The target is a YlbF family regulator from Chloroflexota.

Target sequence: METILSPTMQEATNVFISNLLASEAFIRYHQSQTLLDHDSKAQALLNQLSQAQTDLRKKQAESSLSKDEIDSLRALQTQARENDVIQGYADAQQDVIKFLREINEEINQLLGIDFASFTKHSGCC

Starting minibinder: MSKRELRVFAFLLILILYTVLAPGGKSAKEARKEAAEEYREEHKDDPDTEEVVEEAVEFYEQIF

The predicted pose of the binder on its target:
Amino acid sequence: METILSPTMQEATNVFISNLLASEAFIRYHQSQTLLDHDSKAQALLNQLSQAQTDLRKKQAESSLSKDEIDSLRALQTQARENDVIQGYADAQQDVIKFLREINEEINQLLGIDFASFTKHSGCC
Amino acid sequence: MSKRELRVFAFLLILILYTVLAPGGKSAKEARKEAAEEYREEHKDDPDTEEVVEEAVEFYEQIF
Repeated sequence: METILSPTMQEATNVFISNLLASEAFIRYHQSQTLLDHDSKAQALLNQLSQAQTDLRKKQAESSLSKDEIDSLRALQTQARENDVIQGYADAQQDVIKFLREINEEINQLLGIDFASFTKHSGCC
Repeated sequence: MSKRELRVFAFLLILILYTVLAPGGKSAKEARKEAAEEYREEHKDDPDTEEVVEEAVEFYEQIF
């Protein structure tokens, strides 16, 4: 069986994965995902918030926003900030993203290549 | 480091980031399938594309 990665690159990749899995942020990310999966109240709140944000963006483009809709969105945001399961997930998510961004910057400097091209794949918004 | 090796690691990073940025309701399997399909389409002219995807997915599955 042949692989693209050399033994040296396989070892480096395995070290990267070990560091990611051992990181406090990634451990909390997995734990928080599990808690979120078992918390229907938190899931419903996130769904309501996502829907309200989408509706607001559509109505902003149509110049039909109302004060009541903005106030409703702010109330949902406040409820999400007060929900420990949601905040734990968001905090862990941000720490994992920060870790990945730091790795991307180091690789860009060392190799002179633009790993930020994955922003092109994930930056549809 | 060879261009082929760089493609595997770069795609692995893309898979991880795409999964972490996904809405909380999207499974890792769905995120992987979407990213791999987009990568295959973007690189369909490259004969190494399937090997890059297969190898990166093996590493991805150790994470998620």

All structures and binding effects described here are computed, not measured.

## Candidate 1

Is the E54R variant predicted to be a poorer binder than the starting design, the initial baseline?

Result: Yes, far poorer. Binder Glu54, in helix 3, has no lasting target contact, yet reversing its charge leaves no reliable model of the complex. The contacts do not explain why.

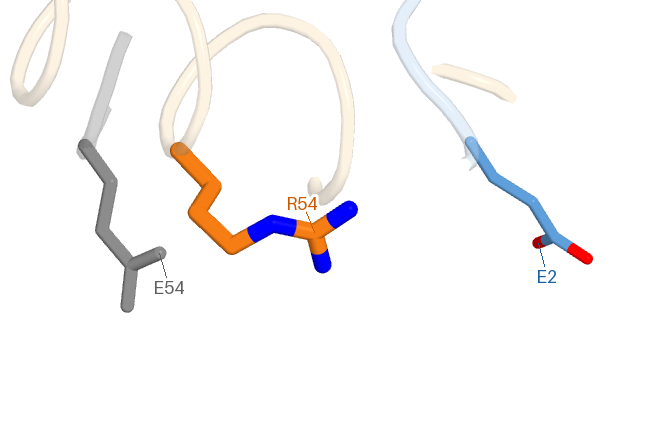
E54R with target Glu2, showing the old side chain in gray, the new in orange and the target in blue. In every panel, a dashed line is a polar contact in that particular model; the text counts only contacts that most of the models share.

## Candidate 2

Do E5M and I14F compromise predicted binding relative to the baseline?

Result: Yes, severely. In helix 1, binder Glu5 hydrogen-bonds to target Ser6, and binder Ile14 rests against target Phe118. The variant cannot be placed with confidence. Methionine cannot reproduce glutamate's hydrogen bonds, although either change could be responsible.

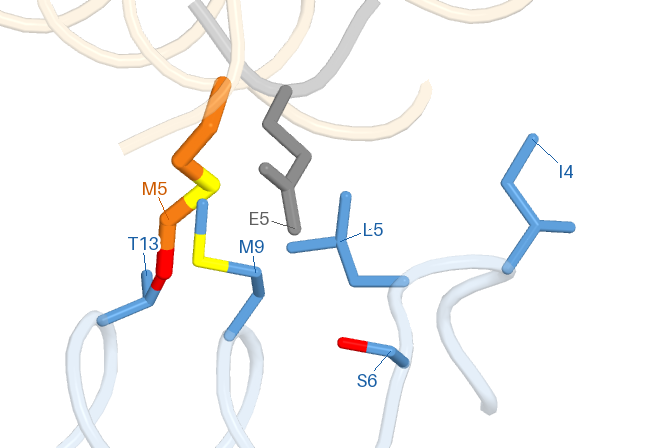
E5M with target Ile4, Leu5, Ser6, Met9 and Thr13.

## Candidate 3

Are R4K and Y18Q expected to disrupt association with the target?

Result: Yes, modelled association weakens. In helix 1, binder Lys4 keeps arginine's contact with target Ile4, while binder Gln18 loses tyrosine's glancing touch on target Ser122. Packing also rearranges elsewhere, so the cause is unclear.

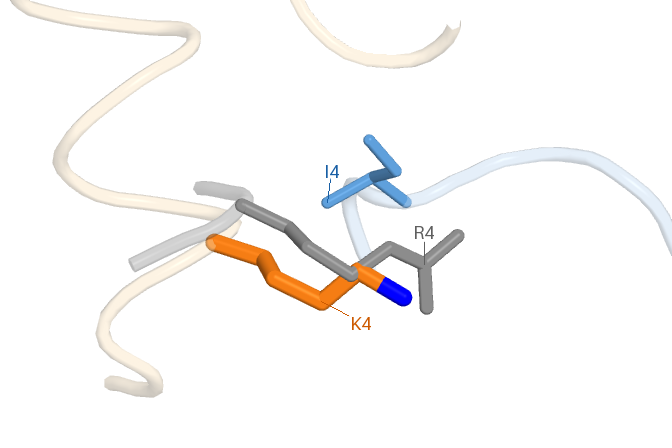
R4K with target Ile4.

## Candidate 4

Is the variant with I14R and L17M predicted to improve on the baseline?

Result: Yes, and it becomes the baseline. Both helix 1 positions give up target Phe118, but binder Met17 keeps target Leu100 and adds Ile97. Flexible methionine may fit this hydrophobic patch better, though its effect cannot be separated from the arginine's.

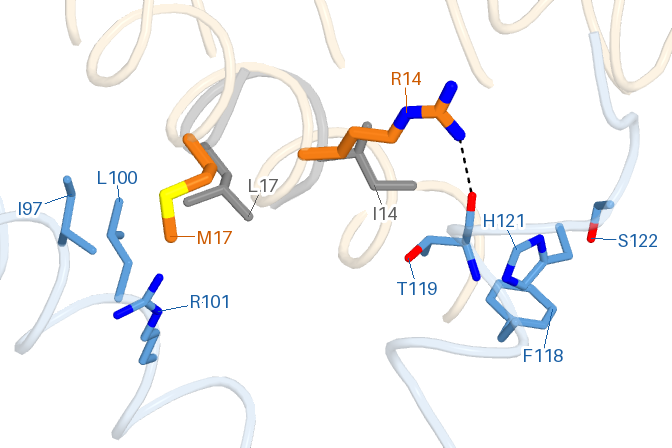
L17M and I14R with target residues including Ile97, Leu100, Arg101 and Phe118.

## Candidate 5

Rank E55A with I63P against the baseline: which is predicted to bind more strongly?

Result: The baseline, by far. Binder Glu55 hydrogen-bonds to the target backbone at Ile4 and Leu5, while binder Ile63 lies against target Ile17, Leu20 and Phe26. Alanine cannot make those bonds and proline may distort helix 3, which could explain why no dependable pose emerges.

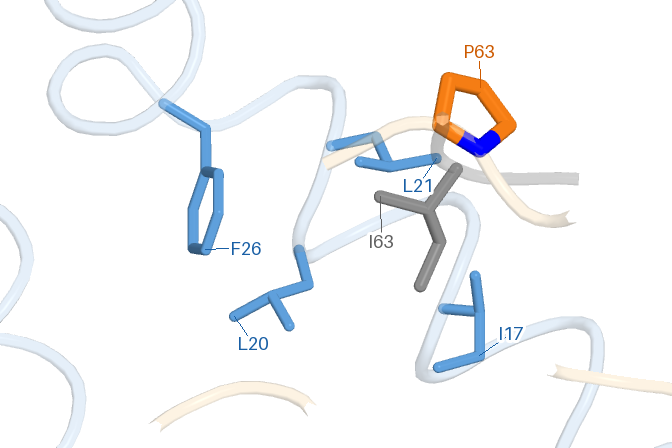
I63P with target Ile17, Leu20, Leu21 and Phe26.

## Candidate 6

Is the L21M variant a poorer predicted binder than the baseline?

Result: No, it is better and is carried forward. Binder Met21, at the end of helix 1, still meets target Ile97, and the backbone of binder Gly24 gains a hydrogen bond to target Gln33. An unbranched side chain may let the neighboring loop settle closer.

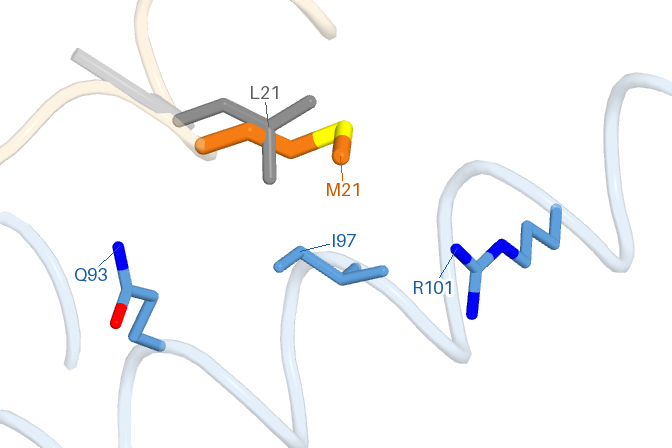
L21M with target Gln93, Ile97 and Arg101.

## Candidate 7

Does E55N compromise predicted binding relative to the baseline?

Result: Yes, greatly. Binder Asn55 keeps the hydrogen bond to the backbone of target Ile4 but loses that to Leu5. The shorter, neutral amide probably grips this loop less well than a carboxylate.

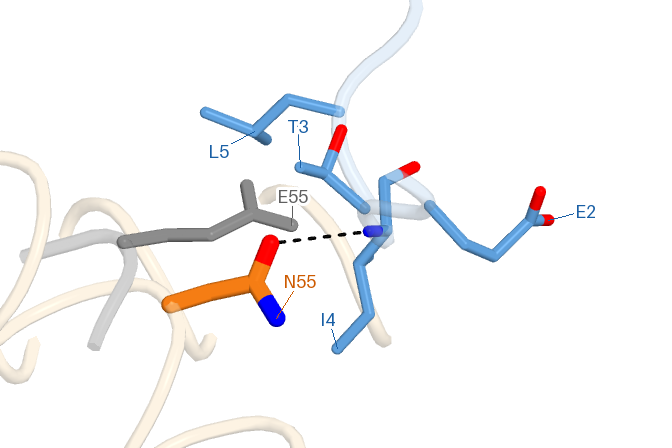
E55N with target Glu2, Thr3, Ile4 and Leu5.

## Candidate 8

Do M1K and I16L disrupt the modelled association?

Result: Yes, badly. The binder's first residue loses target Met9, and binder Leu16, in helix 1, keeps target Leu100 but loses Leu20. Both changes thin the hydrophobic packing, and either may matter.

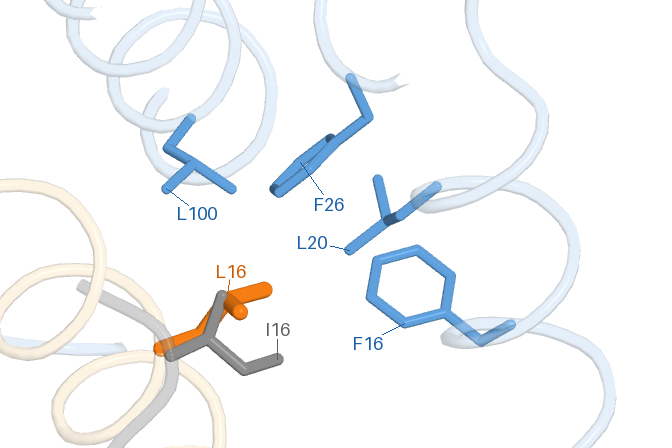
I16L with target Phe16, Leu20, Phe26 and Leu100.

## Candidate 9

Would you expect F9I with A10I to improve on the baseline?

Result: No, the prediction is a large step backward. In helix 1, binder Phe9 spans target Met9, Thr13, Phe16, Ile107 and Phe115, whereas its replacement reaches only target Leu5. Binder position 10 touches target Phe115 either way. The missing ring is the likelier cause, though it is not tested alone.

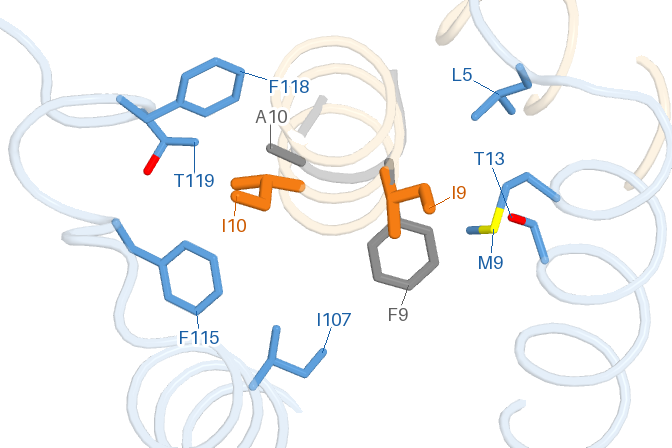
F9I and A10I with target residues including Leu5, Met9, Thr13, Ile107 and Phe115.

## Candidate 10

Which has the stronger predicted binding, R4F with R7M or the baseline?

Result: Neither; they look equivalent, and the baseline stays. Binder Phe4 adds target Thr3 and Leu5 to Ile4, while binder position 7 remains uninvolved. Binder Glu5 and Val8 lose target Ile4, perhaps cancelling the gain.

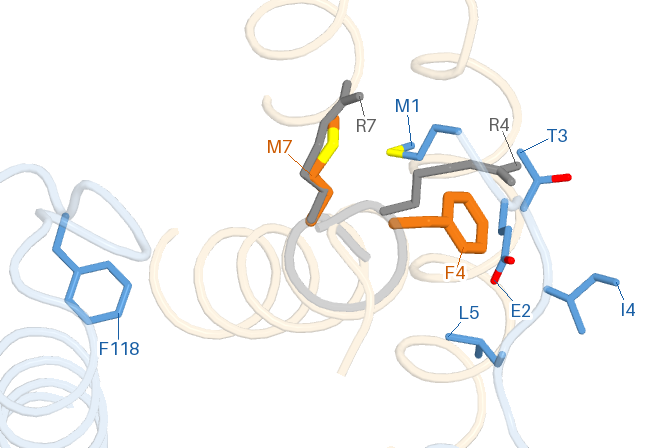
R4F and R7M with target residues including Thr3, Ile4, Leu5 and Phe118.

## Candidate 11

Is the variant with M17I and E42N predicted to bind more poorly than the baseline?

Result: Yes, much more poorly, with no trustworthy pose. Binder Met17 reaches target Ile97, Leu100 and Arg101, while binder Glu42, in helix 2, only grazes target Lys120. Short, branched isoleucine may fit badly, but E42N could also contribute.

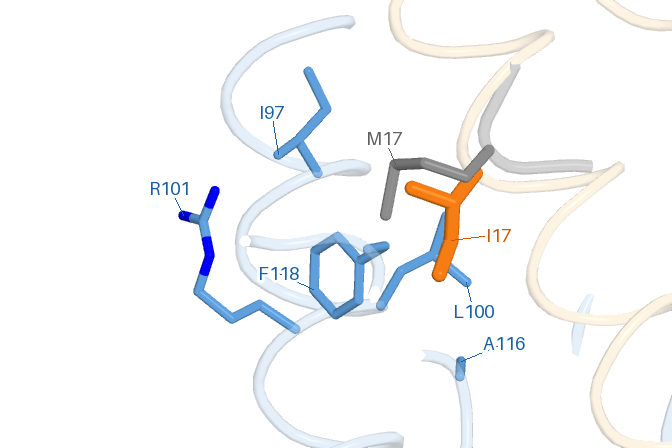
M17I with target Ile97, Leu100, Arg101, Ala116 and Phe118.

## Candidate 12

Do L6W and M17Y compromise computed binding relative to the baseline?

Result: Yes, they do. In helix 1, binder Trp6 keeps target Phe115 but loses Leu111. Binder Tyr17 trades target Ile97 for Phe118 and hydrogen-bonds to Arg101. The new contacts apparently do not repay the lost aliphatic packing.

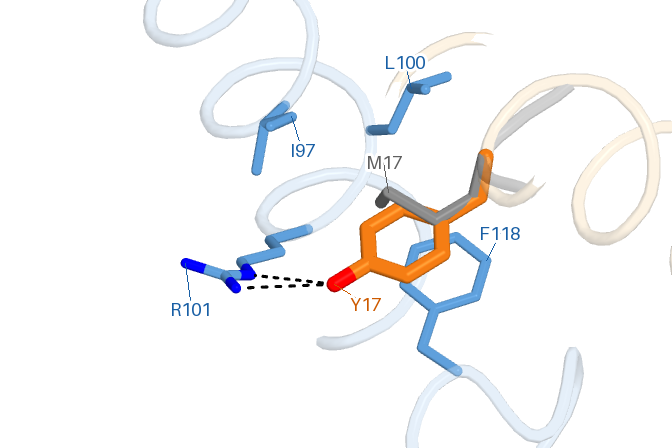
M17Y with target Ile97, Leu100, Arg101 and Phe118.

## Candidate 13

Is E51W predicted to disrupt association with the target?

Result: Yes, severely. Binder Glu51, in helix 3, lies against target Ile4; tryptophan instead touches target Thr3 and hydrogen-bonds to its backbone. The binder shifts, and its Arg4 and Glu5 also lose target Ile4, suggesting the ring is too bulky here.

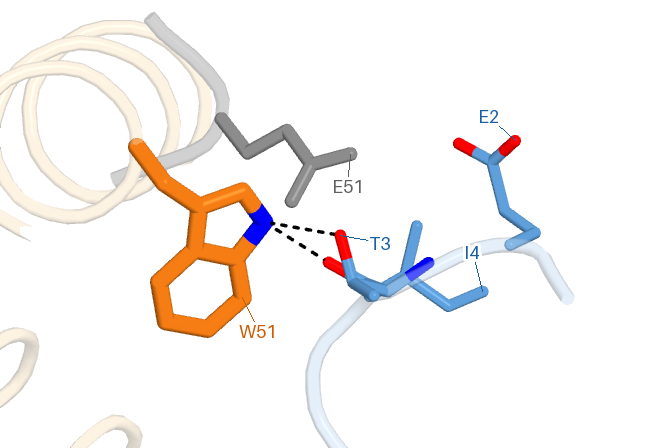
E51W with target Glu2, Thr3 and Ile4.

## Candidate 14

Can you say whether L6N with V20Y is predicted to improve on the baseline?

Result: It is a large step backward. Binder Asn6 loses target Leu111. Late in helix 1, binder Tyr20 gains target Phe26 and a hydrogen bond to His30 but loses Ile97, while binder Ile63 loses target Leu20 and Phe26. Crowding by the ring and asparagine's polarity are both plausible causes.

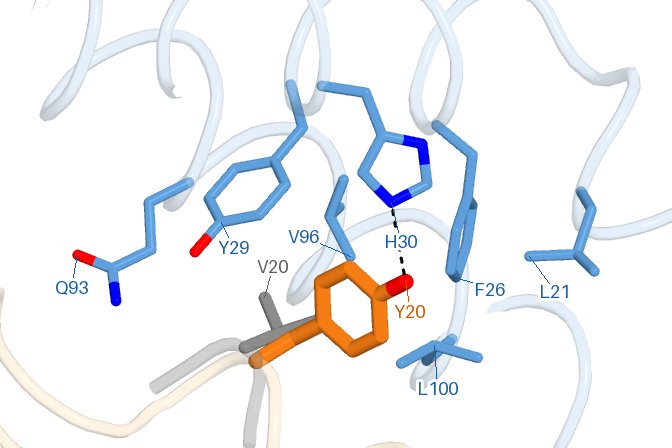
V20Y with target residues including Phe26, Tyr29, His30, Gln93 and Val96.

## Candidate 15

Rank P23S with E42Y against the baseline: which is expected to bind more strongly?

Result: The baseline, by a wide margin. Binder loop position 23 brushes target Gln93 instead of Tyr89, and binder position 42 still skims target Lys120. These faint contacts explain little, though removing proline may loosen the loop, where binder Gly24 loses its bond to target Gln33.

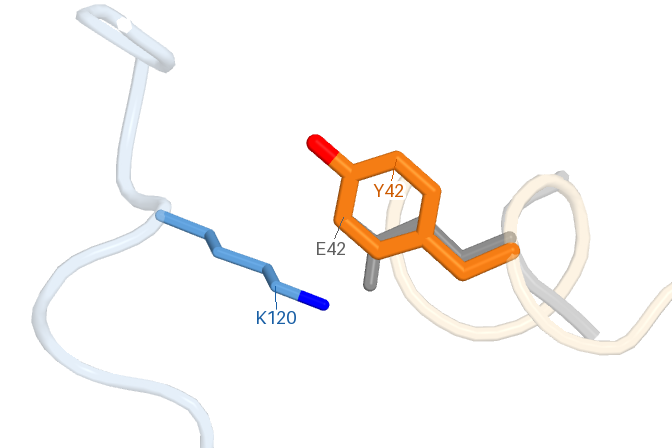
E42Y with target Lys120, the old binder overlaid on the new pose.

## Candidate 16

Is the E55S variant a poorer predicted binder than the baseline?

Result: Yes, far poorer. Binder Ser55 still touches target Ile4 but loses Thr3 and the hydrogen bonds to the target backbone. As with asparagine, the reach and charge of glutamate appear to be missed.

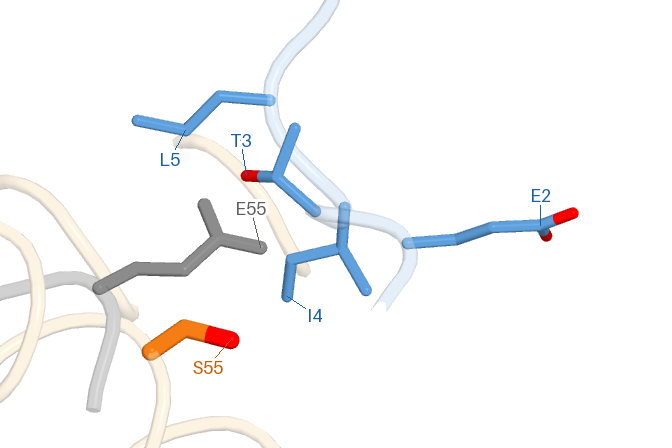
E55S with target Glu2, Thr3, Ile4 and Leu5.

## Candidate 17

Does E5V compromise predicted binding relative to the baseline?

Result: Yes, greatly. Binder Val5 retains target Leu5 and Met9 but loses Ile4 and the hydrogen bonds to Ser6. This lone change suggests that hydrophobic contact cannot replace the polar anchor.

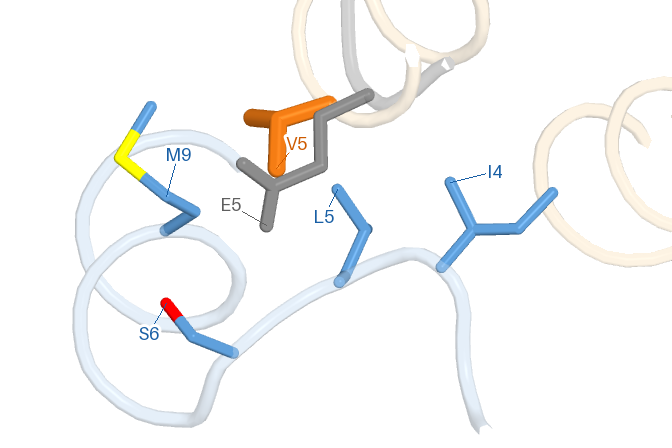
E5V with target Ile4, Leu5, Ser6 and Met9.

## Candidate 18

Do L13M and H43N disrupt the modelled association?

Result: No, they promote it, and both are kept. Binder Met13, in helix 1, retains target Phe16 and Phe115, while binder position 43, in helix 2, has no steady contact before or after. Binder Ile16 and Val20 gain target Phe26, although other contacts lapse. Methionine may let the helix reseat, but neither change is isolated.

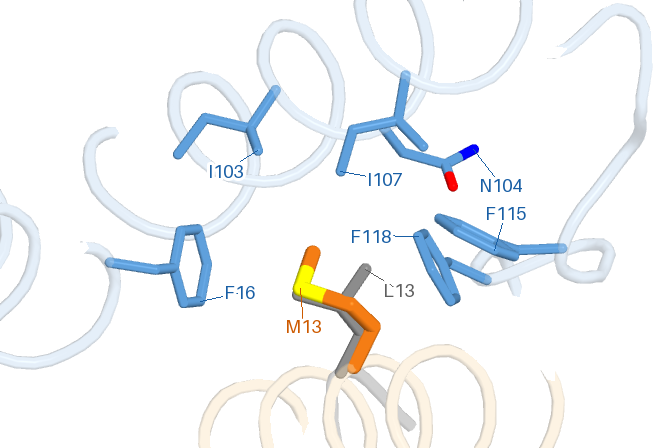
L13M with target residues including Phe16, Ile107 and Phe115.

## What the target wants

The best design is candidate 18, which carries L13M, I14R, L17M, L21M and H43N and is predicted to bind far better than the start.

Final sequence: MSKRELRVFAFLMRLIMYTVMAPGGKSAKEARKEAAEEYREENKDDPDTEEVVEEAVEFYEQIF

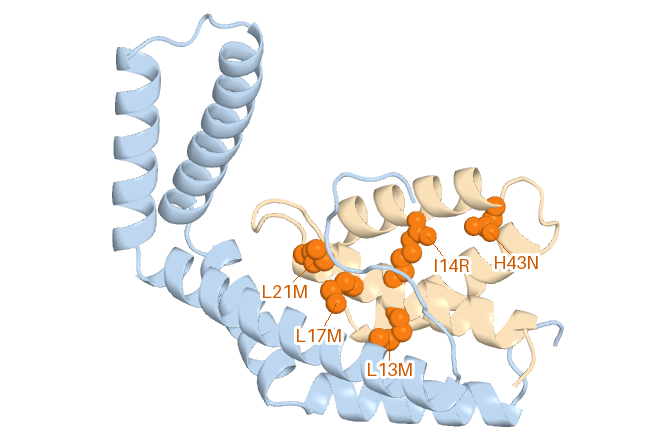
The final complex, with the target in pale blue, the binder in pale orange and changed side chains as orange spheres.

The predictions favor glutamate at binder positions 5 and 55, hydrogen-bonding to the target's N-terminal loop from Ile4 to Ser6. They also favor a hydrophobic face on helix 1: binder Phe9 and Met13 against target Phe16 and Phe115, and binder Ile16, Met17, Val20 and Met21 across target Phe26, Ile97 and Leu100. From helix 3, binder Phe59 and Ile63 cover target Ile17 and its neighbors. Flexible methionine appears to suit this surface, though only L21M shows that alone.

The predictions argue against replacing either anchoring glutamate, or placing tryptophan at binder position 51 or arginine at 54. Less certainly, because the changes come in pairs, they discourage shrinking binder Phe9, replacing Leu6 or Pro23, and introducing isoleucine at 17, tyrosine at 17 or 20, or proline at 63. A new contact seems worth little when it displaces established ones.